Variants of a nanobody against DsrE

A phenylalanine in a loop of the sulfur reduction protein DsrE from Sulfobacillus offers an aromatic ring on a surface rich in charged side chains. This surface is the target of a nanobody. All structures and outcomes described here are predictions, and none is an experimental measurement.

Target sequence: MAKLLVLIVSGPNDPAKVKAGLGFSIVSQQSEQVDDVKICFFADGVEVLAPGAIQPFESLIHKVQELGIFTMACQLHAEQKHLDDVIRKEQPTIDLHYVGEDLVKALTEGYQFVSF

Starting nanobody: QVQLQESGGGLVQPGGSLRLSCAASGSDLNIDYMGWYRQTPGNQRELVATITSGGLTAYADSLKGRFTISRENAENTVYLQMNSLKPEDTAIYYCKYKIEVARIIYAVYWGQGTQVTVSS

Co-folded model of the target and the binder:
Amino acid sequence: MAKLLVLIVSGPNDPAKVKAGLGFSIVSQQSEQVDDVKICFFADGVEVLAPGAIQPFESLIHKVQELGIFTMACQLHAEQKHLDDVIRKEQPTIDLHYVGEDLVKALTEGYQFVSF
Amino acid sequence: QVQLQESGGGLVQPGGSLRLSCAASGSDLNIDYMGWYRQTPGNQRELVATITSGGLTAYADSLKGRFTISRENAENTVYLQMNSLKPEDTAIYYCKYKIEVARIIYAVYWGQGTQVTVSS
């Protein structure tokens, strides 16, 4: 059974890629062929979570949450963009932290990475 | 090692009801979510319902409110209430648990399955 980690690296200026990553996560989580799906908002992808940028993606993010898909965002990239406080406040279901060790651990645990 | 045990399956007439349960063996389990899948011969397992640790539920669209998932955390148990059963609901029903075993690492467990048969 596959294990999937979806990196959302595209920002809100590329909504097609962001929506594709979220949609693929949703389809994958519902498949019996996939044991686990994780999402990580990374690099410019953290900008998707900002209050002024998130609206086009909200329905997909709600579905992700309903399906219990573990979702994290890189705290380092959020800090560099001055978004860490607002994301932590407005998106409490998204695990905002320094993700480097988590991504390496997921890799060694056999997660297949796909970036959007 | 965690083991899952389904119960509550059986033979029922169309329009009837069944309540499935699935209990996990083990102590101090950090269960991330629980779910039910079903399988007919020659087909892949399909999602029926899931429930998160926070109580959020999701259902397959085709079930249209006939089924209700719930969980009892104190007993590590998930339930599926199936009402208004139809012959097309005949399948083997499997429970699935995701248990957090380390930061961001989950172990996935499947039950052995319980047969549900809906026929006159």

Numbering runs sequentially along each chain, without an antibody scheme. Mutations always refer to the binder. Each variant is made from and compared with the incumbent, the best design so far, which stays in place unless outdone.

R103N changes a CDR3 arginine that forms salt bridges with target Asp95 and Asp102 and lies against His97. Swapping in asparagine is predicted to leave a much weaker binder. No reliable pose emerges, probably because a short, neutral amide cannot pair with the carboxylates as arginine does.

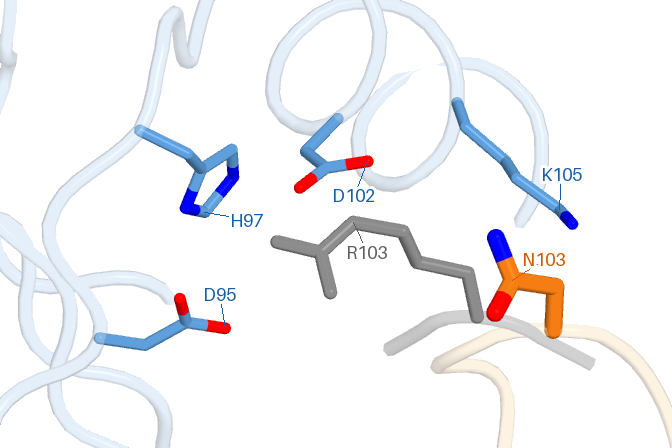
R103N, with the old side chain gray, the new one orange, and target Asp95, His97, Asp102 and Lys105 blue. The close-ups each come from a single predicted structure, whose polar contacts are dashed; the text follows the consensus of the predictions, so the two can differ.

T52L+A58F enlarges two CDR2 residues at the target's helix edge, where Thr52 grazes Gln65, Glu66 and Gly68, and Ala58 grazes Glu66 and Leu67. Given both mutations, expected binding is diminished. The pose is uncertain. Hydrophobic bulk may suit this largely polar edge poorly, but neither mutation can be singled out.

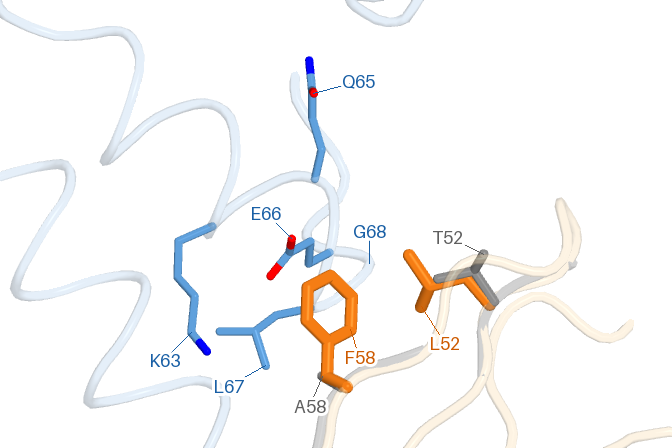
T52L+A58F, laid onto the incumbent's pose, near target Gln65, Glu66, Leu67 and Gly68.

V108R replaces a CDR3 valine that rests on target Asp35. The nanobody is now predicted to bind far less readily. It finds no dependable placement despite the complementary charge, which suggests that compact shape matters more here.

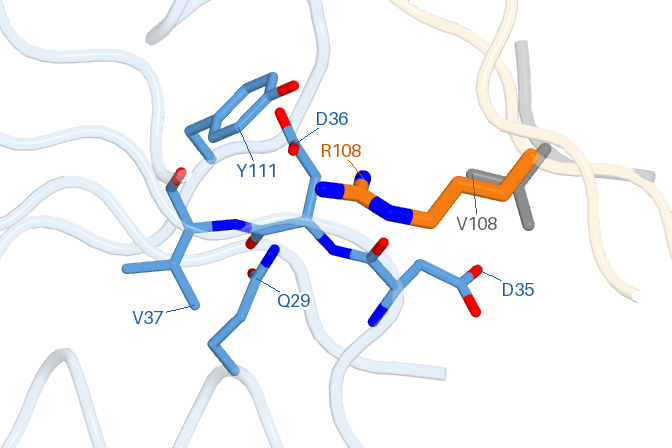
V108R, laid onto the incumbent's pose, near target Asp35, Asp36 and Tyr111.

K96Y+I105Y alters CDR3 where Lys96 brushes target Val34 and Asp35, and Ile105 lies against target Lys105 and Glu109. With both tyrosines, the modelled complex is much less stable. Its geometry is unresolved, and either the lost charge or the added bulk could be responsible.

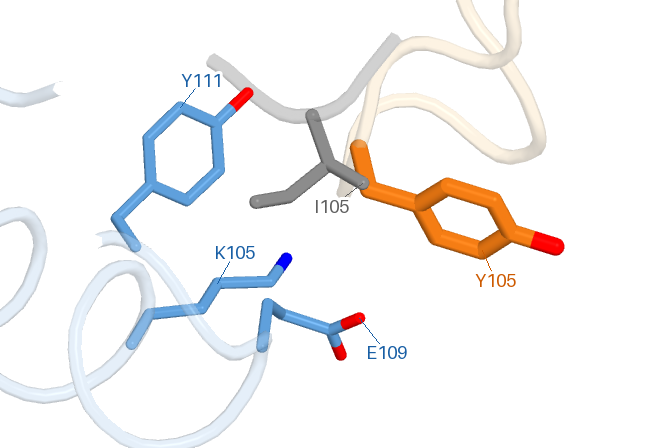
I105Y, laid onto the incumbent's pose, beside target Lys105, Glu109 and Tyr111.

R103S puts a small hydroxyl side chain in place of the arginine that bridges target Asp95 and Asp102. The complex is expected to form less readily. No clear pose results, and serine presumably lacks both the reach and the charge required.

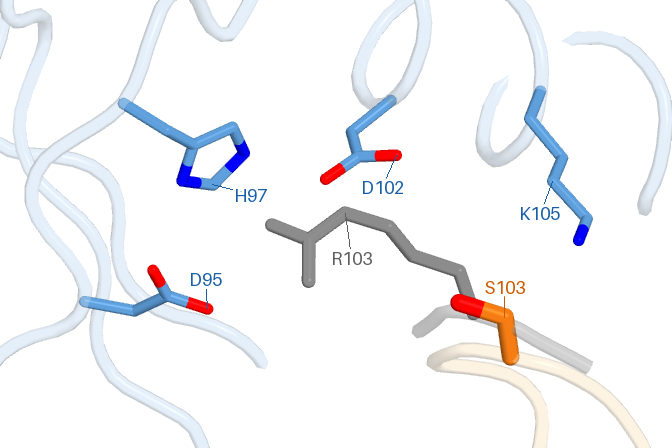
R103S beside target Asp95, His97 and Asp102.

I104V trims a CDR3 isoleucine that packs against target Phe70 and Asp102 while its backbone hydrogen-bonds to Lys38. The swap leaves a much weaker predicted binder. No pose can be trusted, so losing a single carbon may be enough to loosen the packing against the ring.

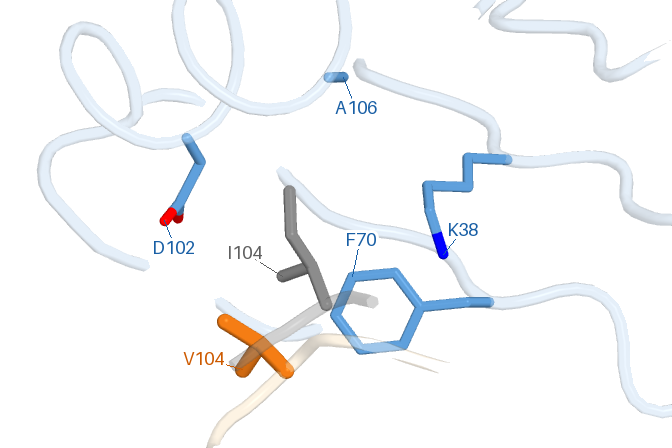
I104V, laid onto the incumbent's pose, among target Lys38, Phe70, Asp102 and Ala106.

R103Y offers a phenol where arginine meets target Asp95, His97 and Asp102. Given tyrosine, expected binding is greatly diminished. The binder has no settled placement, and a ring that might stack on histidine apparently cannot make up for the lost charge.

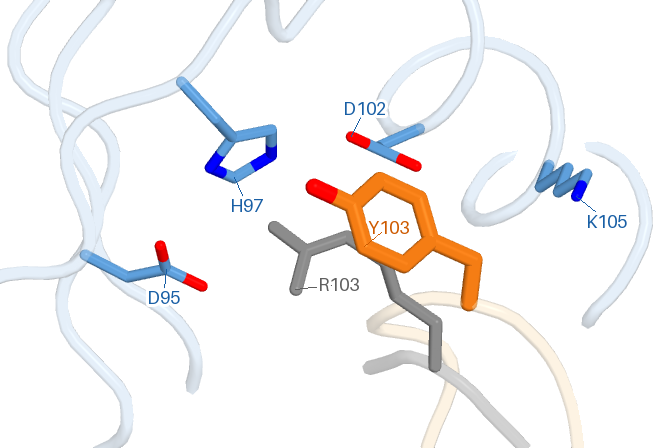
R103Y beside target Asp95, His97 and Asp102.

K96R+V108R places arginines where Lys96 skims target Val34 and Asp35, and Val108 sits on Asp35. The nanobody is predicted to bind far less readily, and no credible pose appears. V108R fares similarly alone, so this says little about K96R.

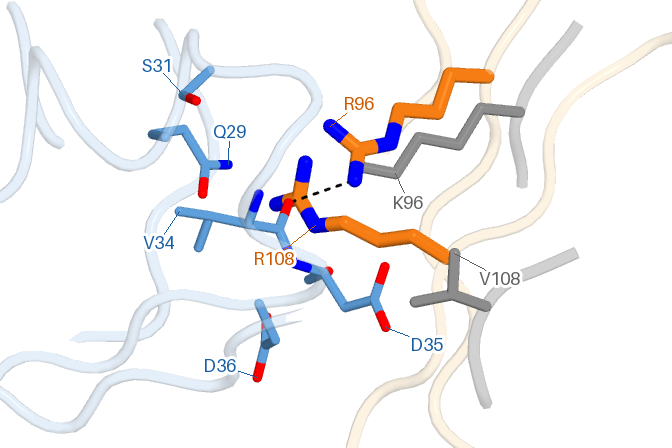
K96R+V108R near target Val34, Asp35 and Asp36.

K98N removes a CDR3 lysine that forms a salt bridge with target Asp36. With asparagine, the computed complex is much less stable. The pose is undetermined, leaving open whether the cause is the missing bridge or asparagine's own effect on the loop.

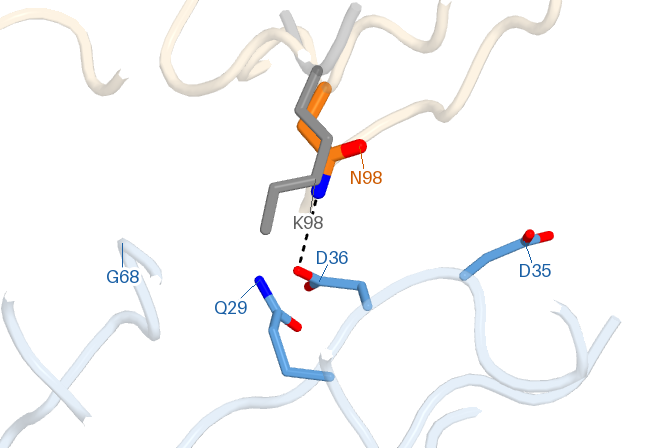
K98N near target Gln29, Asp35, Asp36 and Gly68.

T52H+V108T changes the threonine that skirts target Gln65, Glu66 and Gly68 together with the valine on Asp35. The complex is expected to form far less readily. No firm pose emerges. Threonine keeps valine's shape but adds polarity, and histidine adds bulk, so either might disturb the fit.

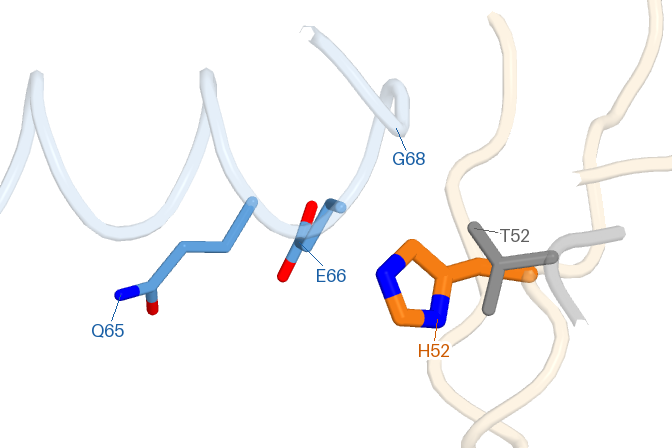
T52H near target Gln65, Glu66 and Gly68.

R103W sets an indole in place of the arginine paired with target Asp95 and Asp102. Swapping in tryptophan leaves a far weaker predicted binder, again without a reliable pose. Small and large neutral replacements all lose ground, which points to a need for positive charge at long reach.

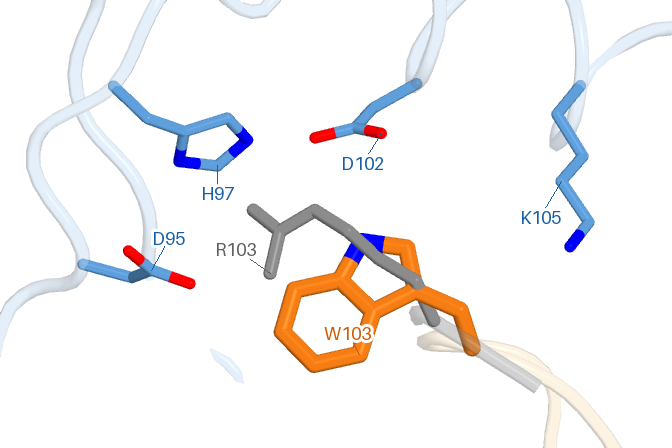
R103W beside target Asp95, His97 and Asp102.

Y106S shrinks a CDR3 tyrosine that only brushes target Asp36, Lys38 and Phe70. Given serine, expected binding is improved, and this variant becomes the incumbent. Ser106 hydrogen-bonds to target Lys38 and, through a backbone contact, to Tyr111. Binder Tyr33 gains a hydrogen bond to target Gln29, and binder Lys96 gains one to the backbone of Asp35, although Ile104 loses its bond to Lys38. Removing a poorly engaged ring probably lets the loop settle closer.

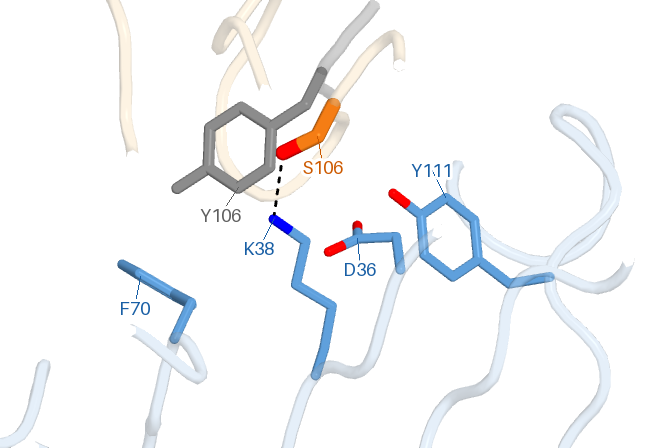
Y106S among target Asp36, Lys38, Phe70 and Tyr111.

T52N exchanges the threonine lightly touching target Gln65, Glu66 and Gly68 for an amide. The nanobody is predicted to bind less readily than the incumbent carrying Y106S. Asn52 only grazes Gln65. Such faint contacts explain little, though threonine may help to shape CDR2.

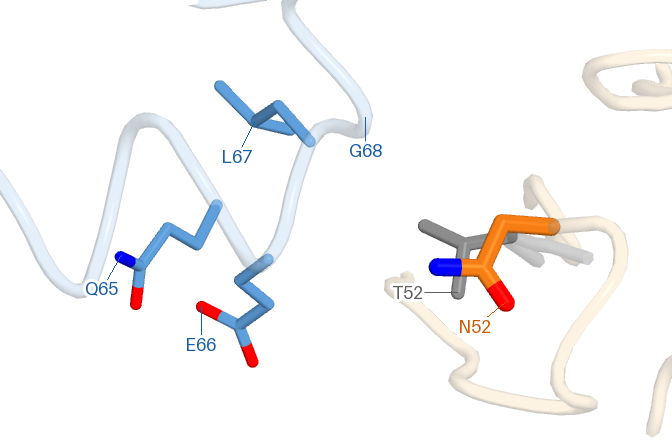
T52N near target Gln65, Glu66, Leu67 and Gly68.

T52P puts a rigid ring at the same position, where threonine skims target Gln65, Glu66 and Gly68. With proline, the modelled complex is less stable. Pro52 packs against Gly68 and binder Ser106 gains a backbone bond to target Lys3, but binder Tyr33 and Arg45 lose hydrogen bonds to target Gln29 and Glu32. A local change in CDR2 seems to shift the wider interface.

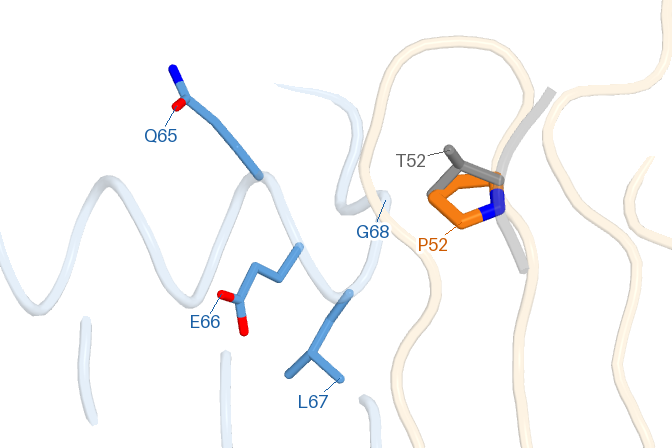
T52P near target Gln65, Glu66, Leu67 and Gly68.

K98V replaces a lysine that, in the incumbent, pairs with target Asp36 and hydrogen-bonds to the backbone of Gly68, but also lies near the like charge of Lys38. The complex is expected to form more readily, and K98V is carried forward. Val98 makes only slight contact with Asp35 and Asp36. Binder Tyr33, Leu56 and Ile104 gain packing on target Gly68, Gln65 and Leu103, respectively, while Arg103 loses its bridge to Asp102. Relief of repulsion may contribute, but asparagine also removes the charge, so valine's branched, nonpolar shape or the presence of Ser106 probably matters too.

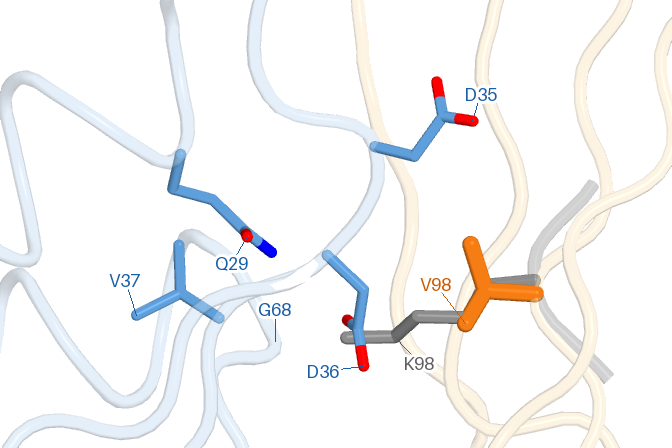
K98V near target Gln29, Asp35, Asp36 and Gly68.

D32W+Y33L rewrites two CDR1 residues. Asp32 forms a salt bridge with target Lys38, while Tyr33 hydrogen-bonds to Gln29 and the backbone of Asp35 and lies on Gly68. The double swap leaves a stronger predicted binder, which becomes the incumbent. Trp32 packs against target Phe70 and hydrogen-bonds to the backbone of Gly68, whereas Leu33 only skims Gln29, Leu67 and Gly68. Aromatic packing plausibly outweighs the lost polar contacts, although neither mutation is tested alone.

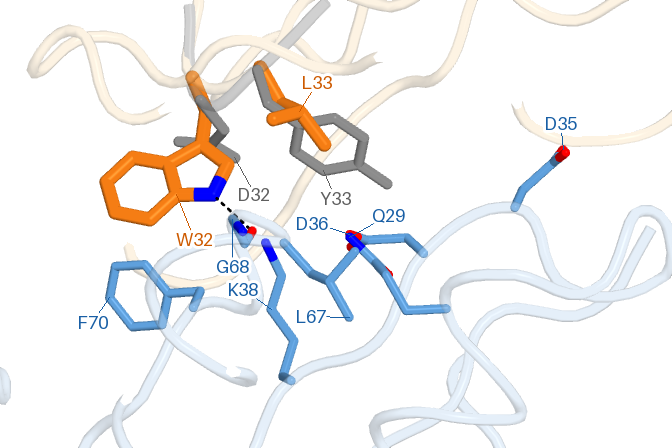
D32W+Y33L among target Gln29, Asp35, Lys38, Gly68 and Phe70.

A58H+E100P changes an alanine now resting on target Glu66 and a CDR3 glutamate that grazes Phe70. Given this pair, expected binding is improved, and both are kept. His58 hydrogen-bonds to target Gln30 and Glu66 and packs against Glu66 and Leu67, and binder Leu47 gains contact with Gln30. Pro100 has no lasting target contact. Histidine offers polar bonds that phenylalanine cannot, and proline may stiffen CDR3, but their contributions cannot be separated.

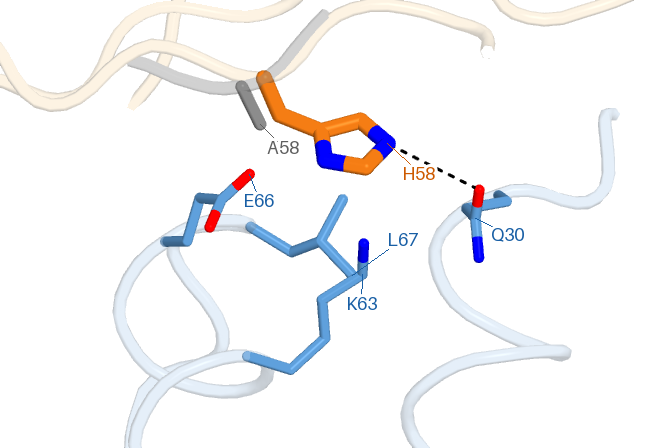
A58H among target Gln30, Lys63, Glu66 and Leu67.

L33V+I105F shortens the leucine that brushes target Gln29, Leu67 and Gly68, and enlarges the isoleucine lying against target Lys105, Ala106, Glu109 and Tyr111. The nanobody is predicted to bind far less readily, so the incumbent stays. Val33 packs on Gly68, and Phe105 keeps the same neighbors. Binder Arg103 and Ile104 gain hydrogen bonds, but binder Lys96, Ile104 and Ser106 lose contacts with target Asp35, Leu103 and Lys3, respectively. The ring may displace CDR3, though a role for L33V cannot be excluded.

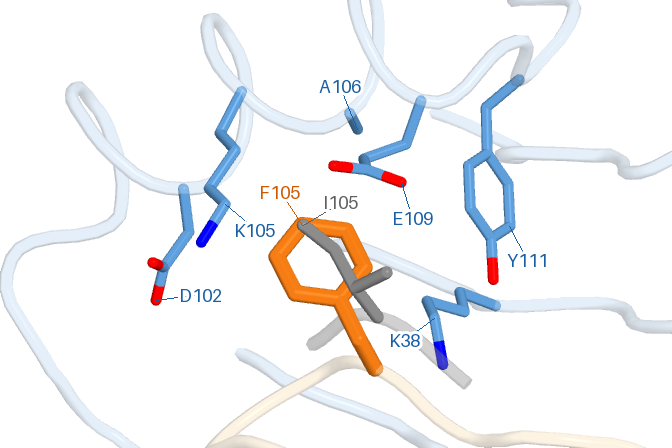
I105F beside target Lys105, Ala106, Glu109 and Tyr111.

The best design overall carries D32W+Y33L+A58H+K98V+E100P+Y106S. It is predicted to bind far better than the starting nanobody, and its interface is modelled with confidence.

Final sequence: QVQLQESGGGLVQPGGSLRLSCAASGSDLNIWLMGWYRQTPGNQRELVATITSGGLTHYADSLKGRFTISRENAENTVYLQMNSLKPEDTAIYYCKYVIPVARIISAVYWGQGTQVTVSS

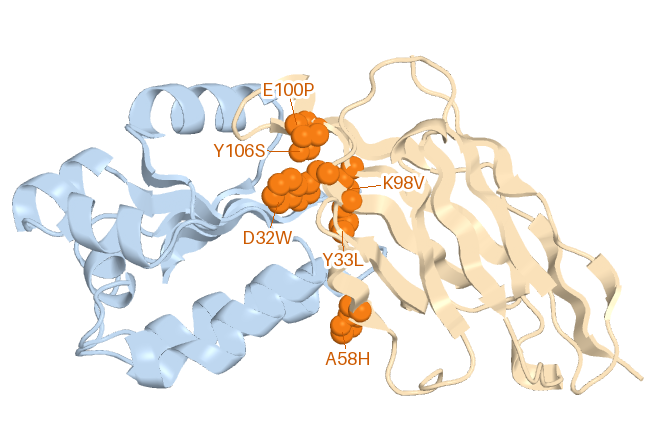
The final complex, with the target pale blue, the binder pale orange, and side chains that differ from the start as orange spheres.

The predictions favor a binder that covers target Phe70 with nonpolar side chains: isoleucine at 104, which also reaches Met72, and tryptophan at 32, accepted together with leucine at 33. Around this core they favor a long, positive arginine at 103 for target Asp95, a small hydrogen-bonding serine at 106 for Lys38, and a polar histidine at 58 for Gln30 and Glu66, accepted together with proline at 100. Compact valines suit 98 and 108, beside target Asp35 and Asp36. Binder Lys96 and Trp110 hydrogen-bond at Asp35, while framework Gln44, Arg45 and Leu47 rest against target Glu32 and Gln30.

The predictions disfavor neutral replacements for binder Arg103, shortening Ile104, asparagine at 98, arginine at 108 and every tested departure from Thr52. Aromatics at 105 appear only in unfavorable pairs, so isoleucine remains the safer choice. Adding a positive charge beside an acidic target residue is not enough, and a salt bridge can be worth giving up when the surrounding fit improves.